Target, a bacterial 2-amino-4-hydroxy-6-hydroxymethyldihydropteridine pyrophosphokinase: MPEQYTAYLSIGSNRGSKADNLDQALAELEKQDHTRIITVSPYYRTEPRDYADQDWFVNAVVKIRTILAPDDLLGYLKSIEKRIDTEGKPFRYGPRVIDLDIVLYDTLVLRSEELDIPHPKMHERGFVLQPLCDIDPHILHPVLNKTCNTLLDEIKINENQGIIPFNNSDLKN

Starting design, a 73-residue minibinder: MEEKQAIRLYVEAKQASRNPEEHLRKLRERLPDEEEFREFGRLIEEQVDMFLAGGKKSREIFREFMRLLRREL

In silico complex, binder last:
């Protein structure tokens, strides 16, 4: 039996049919036998910090089991982004249709030129912490040694995040 | 053999191996039929985008594995 690892991914879209793009990313994630979705958080609507010409996001967190090492998992996610992105736009420059980021990979702390785990900004991002807490409120940040709940409470005190549950009225795009 | 089976075999053997030479040897043990091994090689060659989009270590391992694989095809 190959060794399996638990990872948490942040997924987001602010282009086209945003929720459909997330659904497509989830479907792509399960097309291969090396990776399986364990839990998908509720979807959230989030306001961008820059209000100039940027649309709102749909965000979620996904818990997966995978046999991929972190560097290979990164490649897998980038290939999914490219597949969905190519179907959504003809030009290489411009906003991506879907973003998939590694947030946590077991308790690993990794810093490299191309990959940082835990994600270096996860503790500042309500659109990551809220859905992560929906899945695993007591998961520890391996560097900060604080639970997801504690980190979420800290940002709610310090920042307005503009994060609300995604619902049927938001499907209008 | 299907694409996802080939990718799974590559990844499993990689996890069990210390280097690309051992990686390839383990794949040969799992795919003793020559036609099946060649099909595996064809399918993995189609996965360049995934393995080259990964981190530096992943890319280096994949490139060396493919170099060794091509010599056996």
């Amino acid at each position: 039996m190959p060794e399996q690892y638990t990872a948490y991914l942040s997924i987001g879209s602010n282009r086209g049919s945003k929720a459909d793009n997330l659904d497509q990313a989830l479907a792509e994630l399960e097309k291969q036998d090396h990776t399986r979705i364990i839990t998908v958080s509720p979807y959230y609507r989030t306001e961008p910090r820059d209000y100039a010409d940027q649309d709102w996001f749909v965000n979620a967190v996904v818990k997966i089991r995978t046999i991929l090492a972190p560097d290979d998992l990164l490649g897998y996610l980038k290939s999914i982004e490219k597949r969905i992105d190519t179907e959504g736009k003809p030009f290489r420059y411009g906003p991506r249709v879907i973003d998939l980021d590694i947030v946590l990979y077991d308790t690993l702390v990794l810093r490299s030129e191309e990959l940082d785990i835990p994600h270096p900004k996860m503790h500042e991002r309500g659109f990551v912490l809220q859905p992560l807490c929906d899945i695993d409120p007591h998961i520890l940040h391996p560097v900060l040694n604080k639970t997801c709940n504690t980190l979420l409470d800290e940002i709610k005190i310090n920042e307005n995040q503009g994060i609300i549950p995604f619902n049927n009225s938001d499907l209008k795009n | 053999m299907e694409e996802k089976q080939a990718i799974r075999l590559y990844v499993e053997a990689k996890q069990a191996s210390r280097n690309p030479e051992e990686h390839l040897r383990k794949l040969r043990e799992r795919l003793p039929d020559e036609e099946e091994f060649r099909e595996f090689g064809r399918l993995i060659e189609e996965q360049v985008d995934m393995f080259l989009a990964g981190g530096k270590k992943s890319r280096e391992i994949f490139r060396e594995f493919m170099r060794l694989l091509r010599r056996e095809l």

The site centres on a target helix running through Asp71, Asp72, Gly75, Tyr76, Lys78, Ser79 and Lys82. Beside it lie loops carrying Ile67 and Leu68, Pro2 and Glu3, Gln32 to His34, and Glu114. The binder meets this surface with helices 1, 3 and 4 and the loop joining the last two.

All structures and outcomes here come from computation, not experiment. Each trial is built on and compared with the best design so far, called the reference. Replacements are always in the binder.

## Trial 1: position 58

p.Ser58Glu: predicted binding deteriorates sharply versus the reference. Ser58, in binder helix 4, rests against target Asp71 and hydrogen-bonds to Asp72. With glutamate, the model finds no reliable placement for the binder. A longer, negative side chain probably both crowds and repels these aspartates.

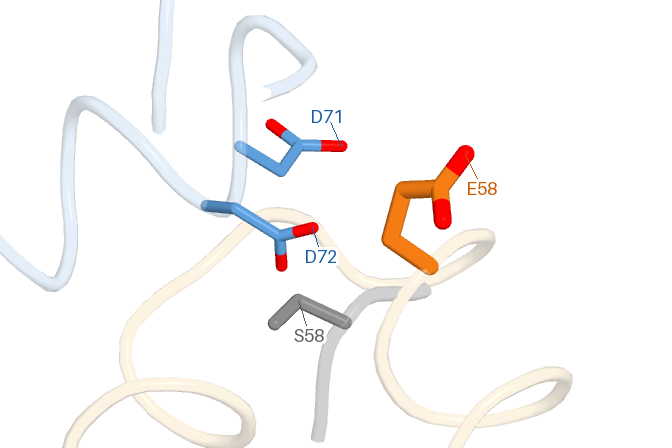
Close-up of p.Ser58Glu by target Asp71 and Asp72, with the old side chain gray, the new one orange and target residues blue. In every panel, a dashed line is a polar contact in that particular model; the discussion ignores those that don't recur across predictions.

## Trial 2: positions 11 and 14

p.Val11Thr + p.Lys14Tyr is predicted to be strongly unfavorable for binding. In helix 1, Val11 sits against target Ile67 and Leu68, while Lys14 forms a salt bridge with Asp72. The variant has no dependable docked structure. Threonine brings polarity to a hydrophobic contact and tyrosine cannot supply the positive charge, but this trial cannot separate their effects.

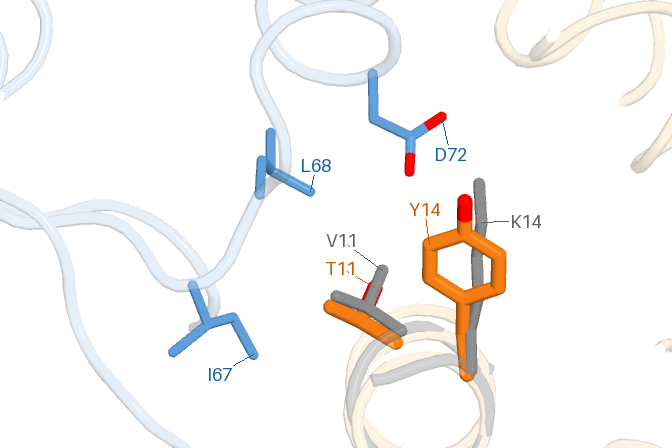
p.Val11Thr + p.Lys14Tyr, overlaid on the reference pose near target Ile67, Leu68 and Asp72.

## Trial 3: positions 12 and 15

Engineered into the reference, p.Glu12Gln + p.Gln15Leu greatly loosens modelled binding. Both original helix 1 residues contact target Pro2, and Gln15 also lies against Glu3 and hydrogen-bonds to its backbone. The variant's position on the target is uncertain. Leucine's side chain cannot make that hydrogen bond, a plausible cost, although either replacement could be responsible.

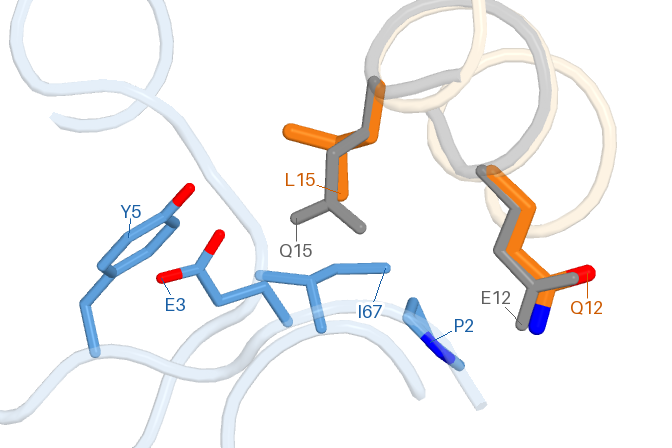
p.Glu12Gln + p.Gln15Leu, overlaid on the reference pose near target Pro2, Glu3, Tyr5 and Ile67.

## Trial 4: positions 12 and 51

Owing to p.Glu12Gly + p.Phe51Ile, the complex is predicted to weaken greatly. Glu12 leans on target Pro2, whereas Phe51, in helix 3, only grazes Asp72. No convincing arrangement emerges for the variant. Glycine removes the side chain facing Pro2 and tends to destabilize helices, while losing the aromatic ring might disturb the binder's own packing.

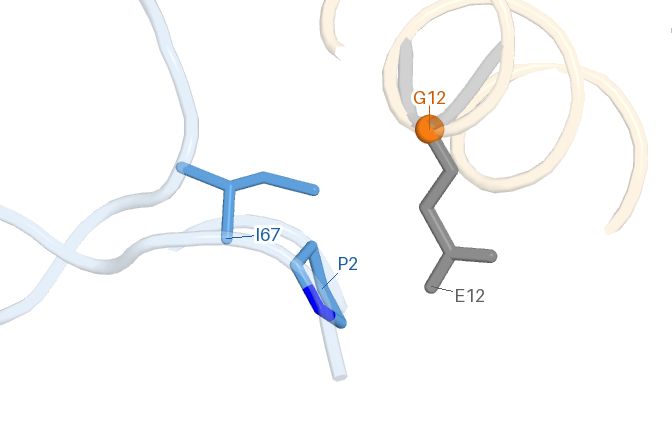
The p.Glu12Gly replacement, overlaid on the reference pose near target Pro2 and Ile67.

## Trial 5: position 11

p.Val11Thr: computed binding deteriorates markedly versus the reference. Threonine still touches target Ile67 and Leu68, but contacts shift elsewhere. Binder Met50 loses Leu68 and gains Ser79, binder Ala53 leaves Lys78, and binder Glu3 gains a hydrogen bond to Gln32.

Threonine is close to valine in shape, so the likely problem is its hydroxyl against a hydrophobic patch. This replacement alone could account for trial 2, leaving the effect of p.Lys14Tyr unknown.

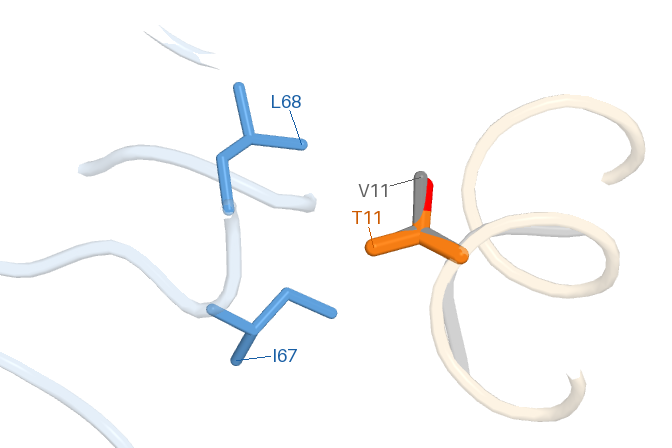
Close-up of p.Val11Thr against target Ile67 and Leu68.

## Trial 6: positions 7 and 51

p.Ile7Lys + p.Phe51Ala is expected to be highly unfavorable for binding. Ile7, in helix 1, merely brushes target Gln32 and His34, and Phe51 is similarly marginal at Asp72. Yet the variant cannot be placed with confidence. These light contacts do not explain the loss; the two hydrophobic residues may instead support the binder's fold.

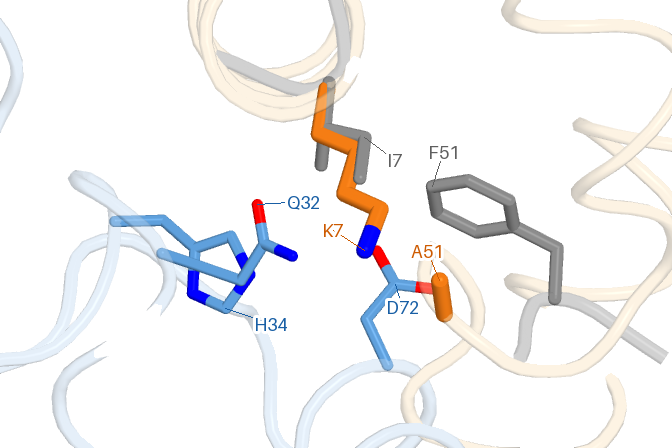
p.Ile7Lys + p.Phe51Ala, overlaid on the reference pose near target Gln32, His34 and Asp72.

## Trial 7: positions 11 and 15

Introduced into the reference, p.Val11Glu + p.Gln15Asn loosens predicted binding severely. Val11 covers target Ile67 and Leu68, and Gln15 reaches the backbone of Glu3. No trustworthy binding mode remains. A charge on the hydrophobic patch probably suits it poorly, as threonine's hydroxyl seems to, and the shorter asparagine may fall short of Glu3. Their separate contributions are unresolved.

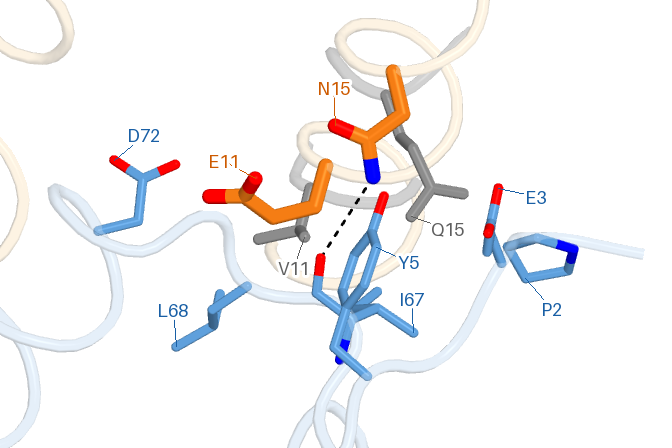
Close-up of p.Val11Glu + p.Gln15Asn with target Pro2, Glu3, Ile67, Leu68 and Asp72.

## Trial 8: position 12

Owing to p.Glu12Val, the modelled complex strengthens. Valine contacts target Pro2 just as glutamate does, so no new partner explains the gain. A compact nonpolar side chain plausibly suits the proline ring better than a carboxylate. Glutamine and glycine also remove the charge but offer less hydrophobic surface, and their companion replacements in trials 3 and 4 prevent a direct comparison. Val12 is carried forward in the new reference.

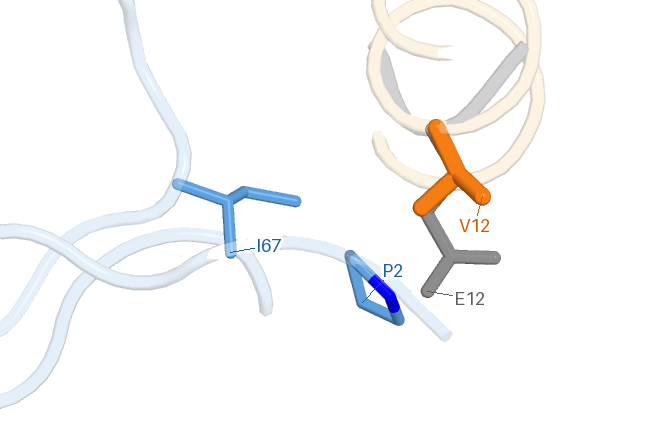
Close-up of p.Glu12Val beside target Pro2 and Ile67.

## Trial 9: position 8

p.Arg8Met: predicted binding holds roughly steady versus the reference. Arg8, in helix 1, lies against target Asp33 and Ile67 and hydrogen-bonds to the Asp33 backbone. Methionine gives up that bond, keeps both packing partners and adds His34. Meanwhile, binder Lys4 leaves Gln32 and forms a salt bridge with Asp33. The gains and losses appear to balance, and the reference retains Arg8.

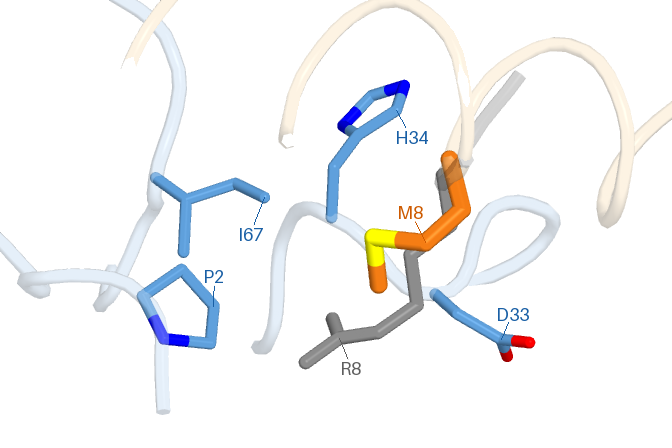
Close-up of p.Arg8Met among target Pro2, Asp33, His34 and Ile67.

## Trial 10: position 58

p.Ser58Phe is strongly unfavorable for computed binding. In this reference, Ser58 nestles against target Asp71 and Asp72, hydrogen-bonding to Asp72 and, through its own backbone, to Asp71. Phenylalanine leaves the docking unresolved. Because a neutral ring fails as glutamate does, repulsion is unlikely to be the whole explanation: the position probably needs a small size, a hydroxyl, or both.

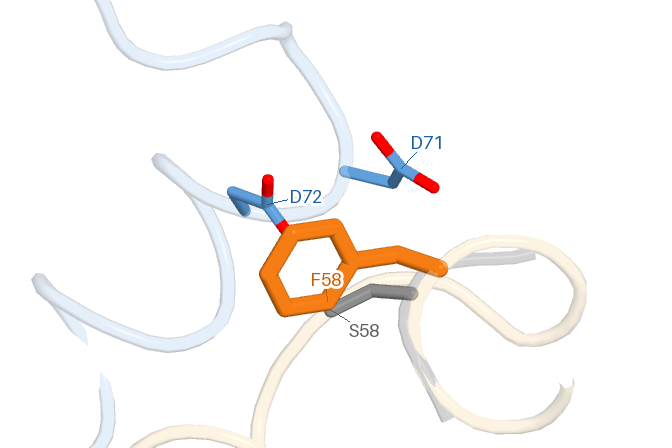
p.Ser58Phe, overlaid on the reference pose near target Asp71 and Asp72.

## Trial 11: positions 49 and 56

Built into the reference, p.Asp49Lys + p.Lys56Ile is predicted to loosen binding greatly. Asp49, in helix 3, forms a salt bridge with target Lys82 in the starting design but has no consistent partner in this reference. Lys56, in helix 4, hydrogen-bonds to Glu114 through its backbone. The variant lacks a well-defined placement. Lys49 may repel Lys82, while isoleucine could distort the start of helix 4; neither effect is isolated.

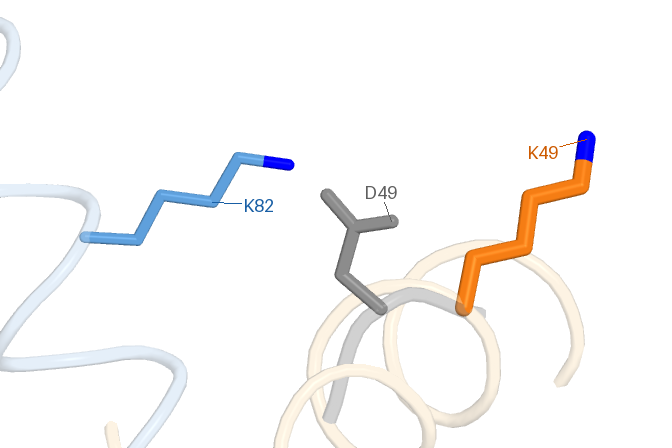
The p.Asp49Lys replacement, overlaid on the reference pose near target Lys82.

## Trial 12: position 59

Owing to p.Arg59Asn, the complex is expected to weaken substantially. Arg59, in helix 4, forms a salt bridge with target Glu114. With the short, neutral asparagine, the model no longer docks the binder reliably. This single replacement suggests that arginine's charge and reach help anchor this end of the interface.

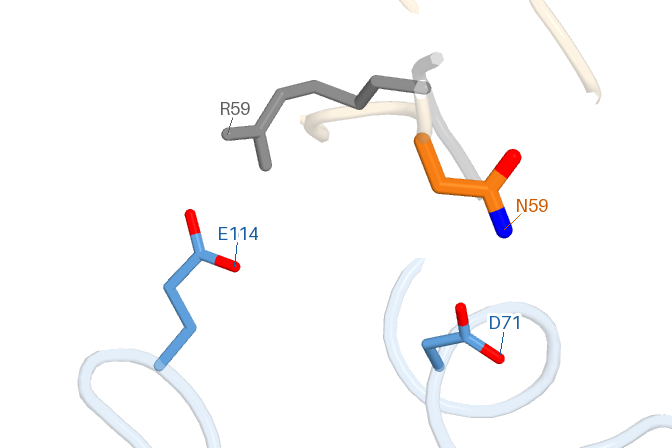
p.Arg59Asn, overlaid on the reference pose near target Asp71 and Glu114.

## Trial 13: positions 55 and 59

p.Gly55Lys + p.Arg59Glu: modelled binding deteriorates steeply versus the reference. Gly55, in the loop before helix 4, makes a backbone-to-backbone hydrogen bond with target Asp71, and Arg59 pairs with Glu114. No credible bound arrangement is found. Glu59 would face a like charge, and lysine may not fit the close approach that glycine allows. Since losing Arg59 is already costly, the effect at position 55 remains uncertain.

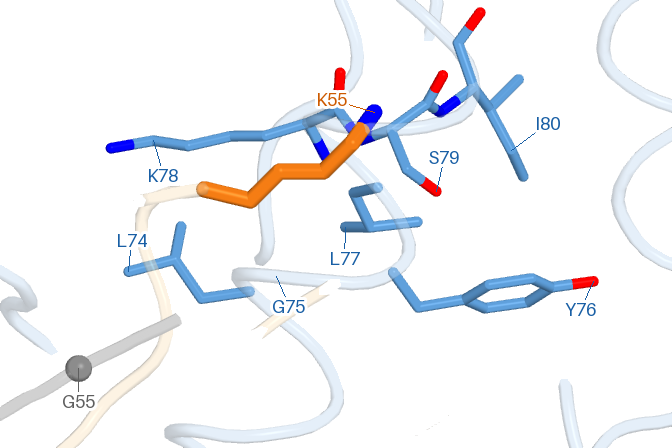
The p.Gly55Lys replacement, overlaid on the reference pose beside target Leu74 to Ile80.

## Trial 14: positions 49 and 53

p.Asp49Gln + p.Ala53Leu is predicted to be favorable for binding. In helix 3, Ala53 touches only target Lys78, whereas leucine spreads across Gly75, Lys78, Ser79 and Lys82. Gln49 just skims Lys82, where Asp49 has no lasting contact.

Leucine plausibly fills the space left by Gly75 and meets the nonpolar stems of the lysines. The contacts point toward Leu53, but neither replacement is tested alone. Both are carried forward in the new reference.

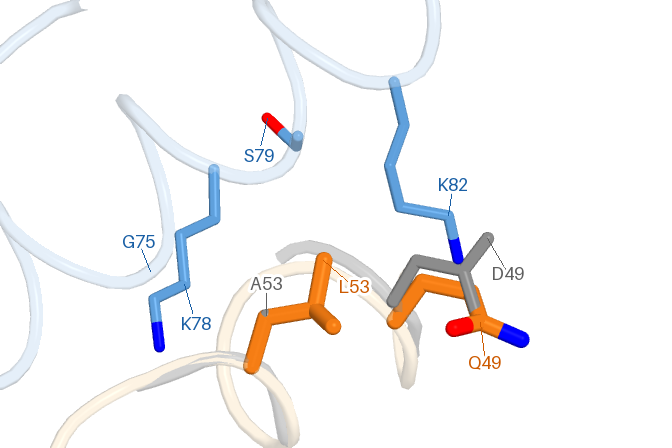
Close-up of p.Asp49Gln + p.Ala53Leu along target Gly75, Lys78, Ser79 and Lys82.

## Trial 15: positions 57 and 58

Engineered into the reference, p.Lys57Tyr + p.Ser58Lys greatly loosens predicted binding. Lys57, in helix 4, hydrogen-bonds through its backbone to target Asp71, while Ser58 contacts both aspartates and hydrogen-bonds to Asp72. The variant's docking is indeterminate. Lysine at 58 would complement the acidic surface, so the result fits a need for something small there, although Tyr57 may also contribute.

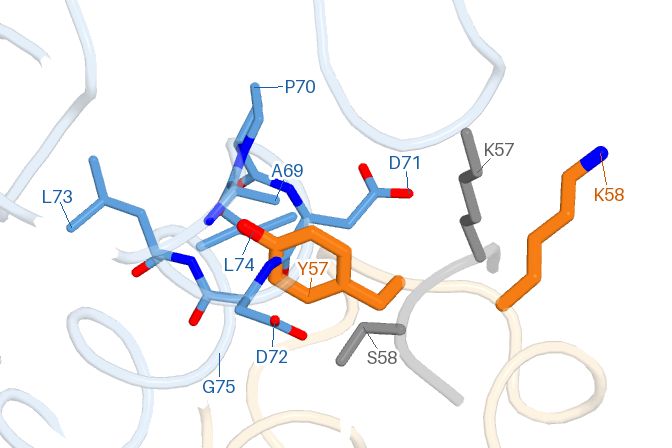
p.Lys57Tyr + p.Ser58Lys, overlaid on the reference pose beside target Ala69 to Gly75.

## The resulting design

The best design carries p.Glu12Val + p.Asp49Gln + p.Ala53Leu. It has a confidently modelled interface and is predicted to bind better than the starting design.

Final sequence: MEEKQAIRLYVVAKQASRNPEEHLRKLRERLPDEEEFREFGRLIEEQVQMFLLGGKKSREIFREFMRLLRREL

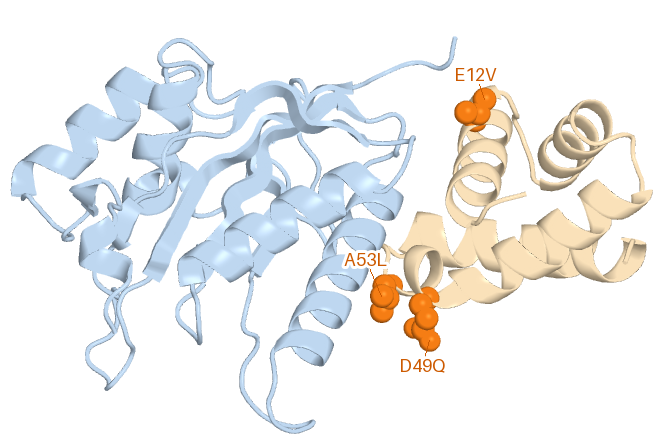
The whole final complex, with the target pale blue, the binder pale orange and side chains that differ from the start as orange spheres.

## What this target wants

The predictions favor nonpolar binder side chains at three places: Val11 on target Ile67 and Leu68, Val12 on Pro2, and Leu53, tested together with Gln49, along the helix from Gly75 to Lys82. Binder Met50 adds packing on Leu68 and Tyr76 but is never varied. Position 8 accepts arginine or methionine about equally.

At the acidic part of the site, they favor the small, hydrogen-bonding Ser58 beside target Asp71 and Asp72, and the long, positive Arg59 opposite Glu114. The final model also retains binder Lys14's salt bridge to Asp72, Gln15's hydrogen bond to the Glu3 backbone, and backbone bonds from Gly55 and Lys57 to Asp71 and from Lys56 to Glu114. These binder residues are changed only in pairs, so their individual importance is less certain.

The predictions argue against polarity at position 11, larger side chains at 58 and loss of the positive charge at 59. They also suggest caution with binder Ile7 and Phe51, where a light contact with the target does not guarantee freedom to change.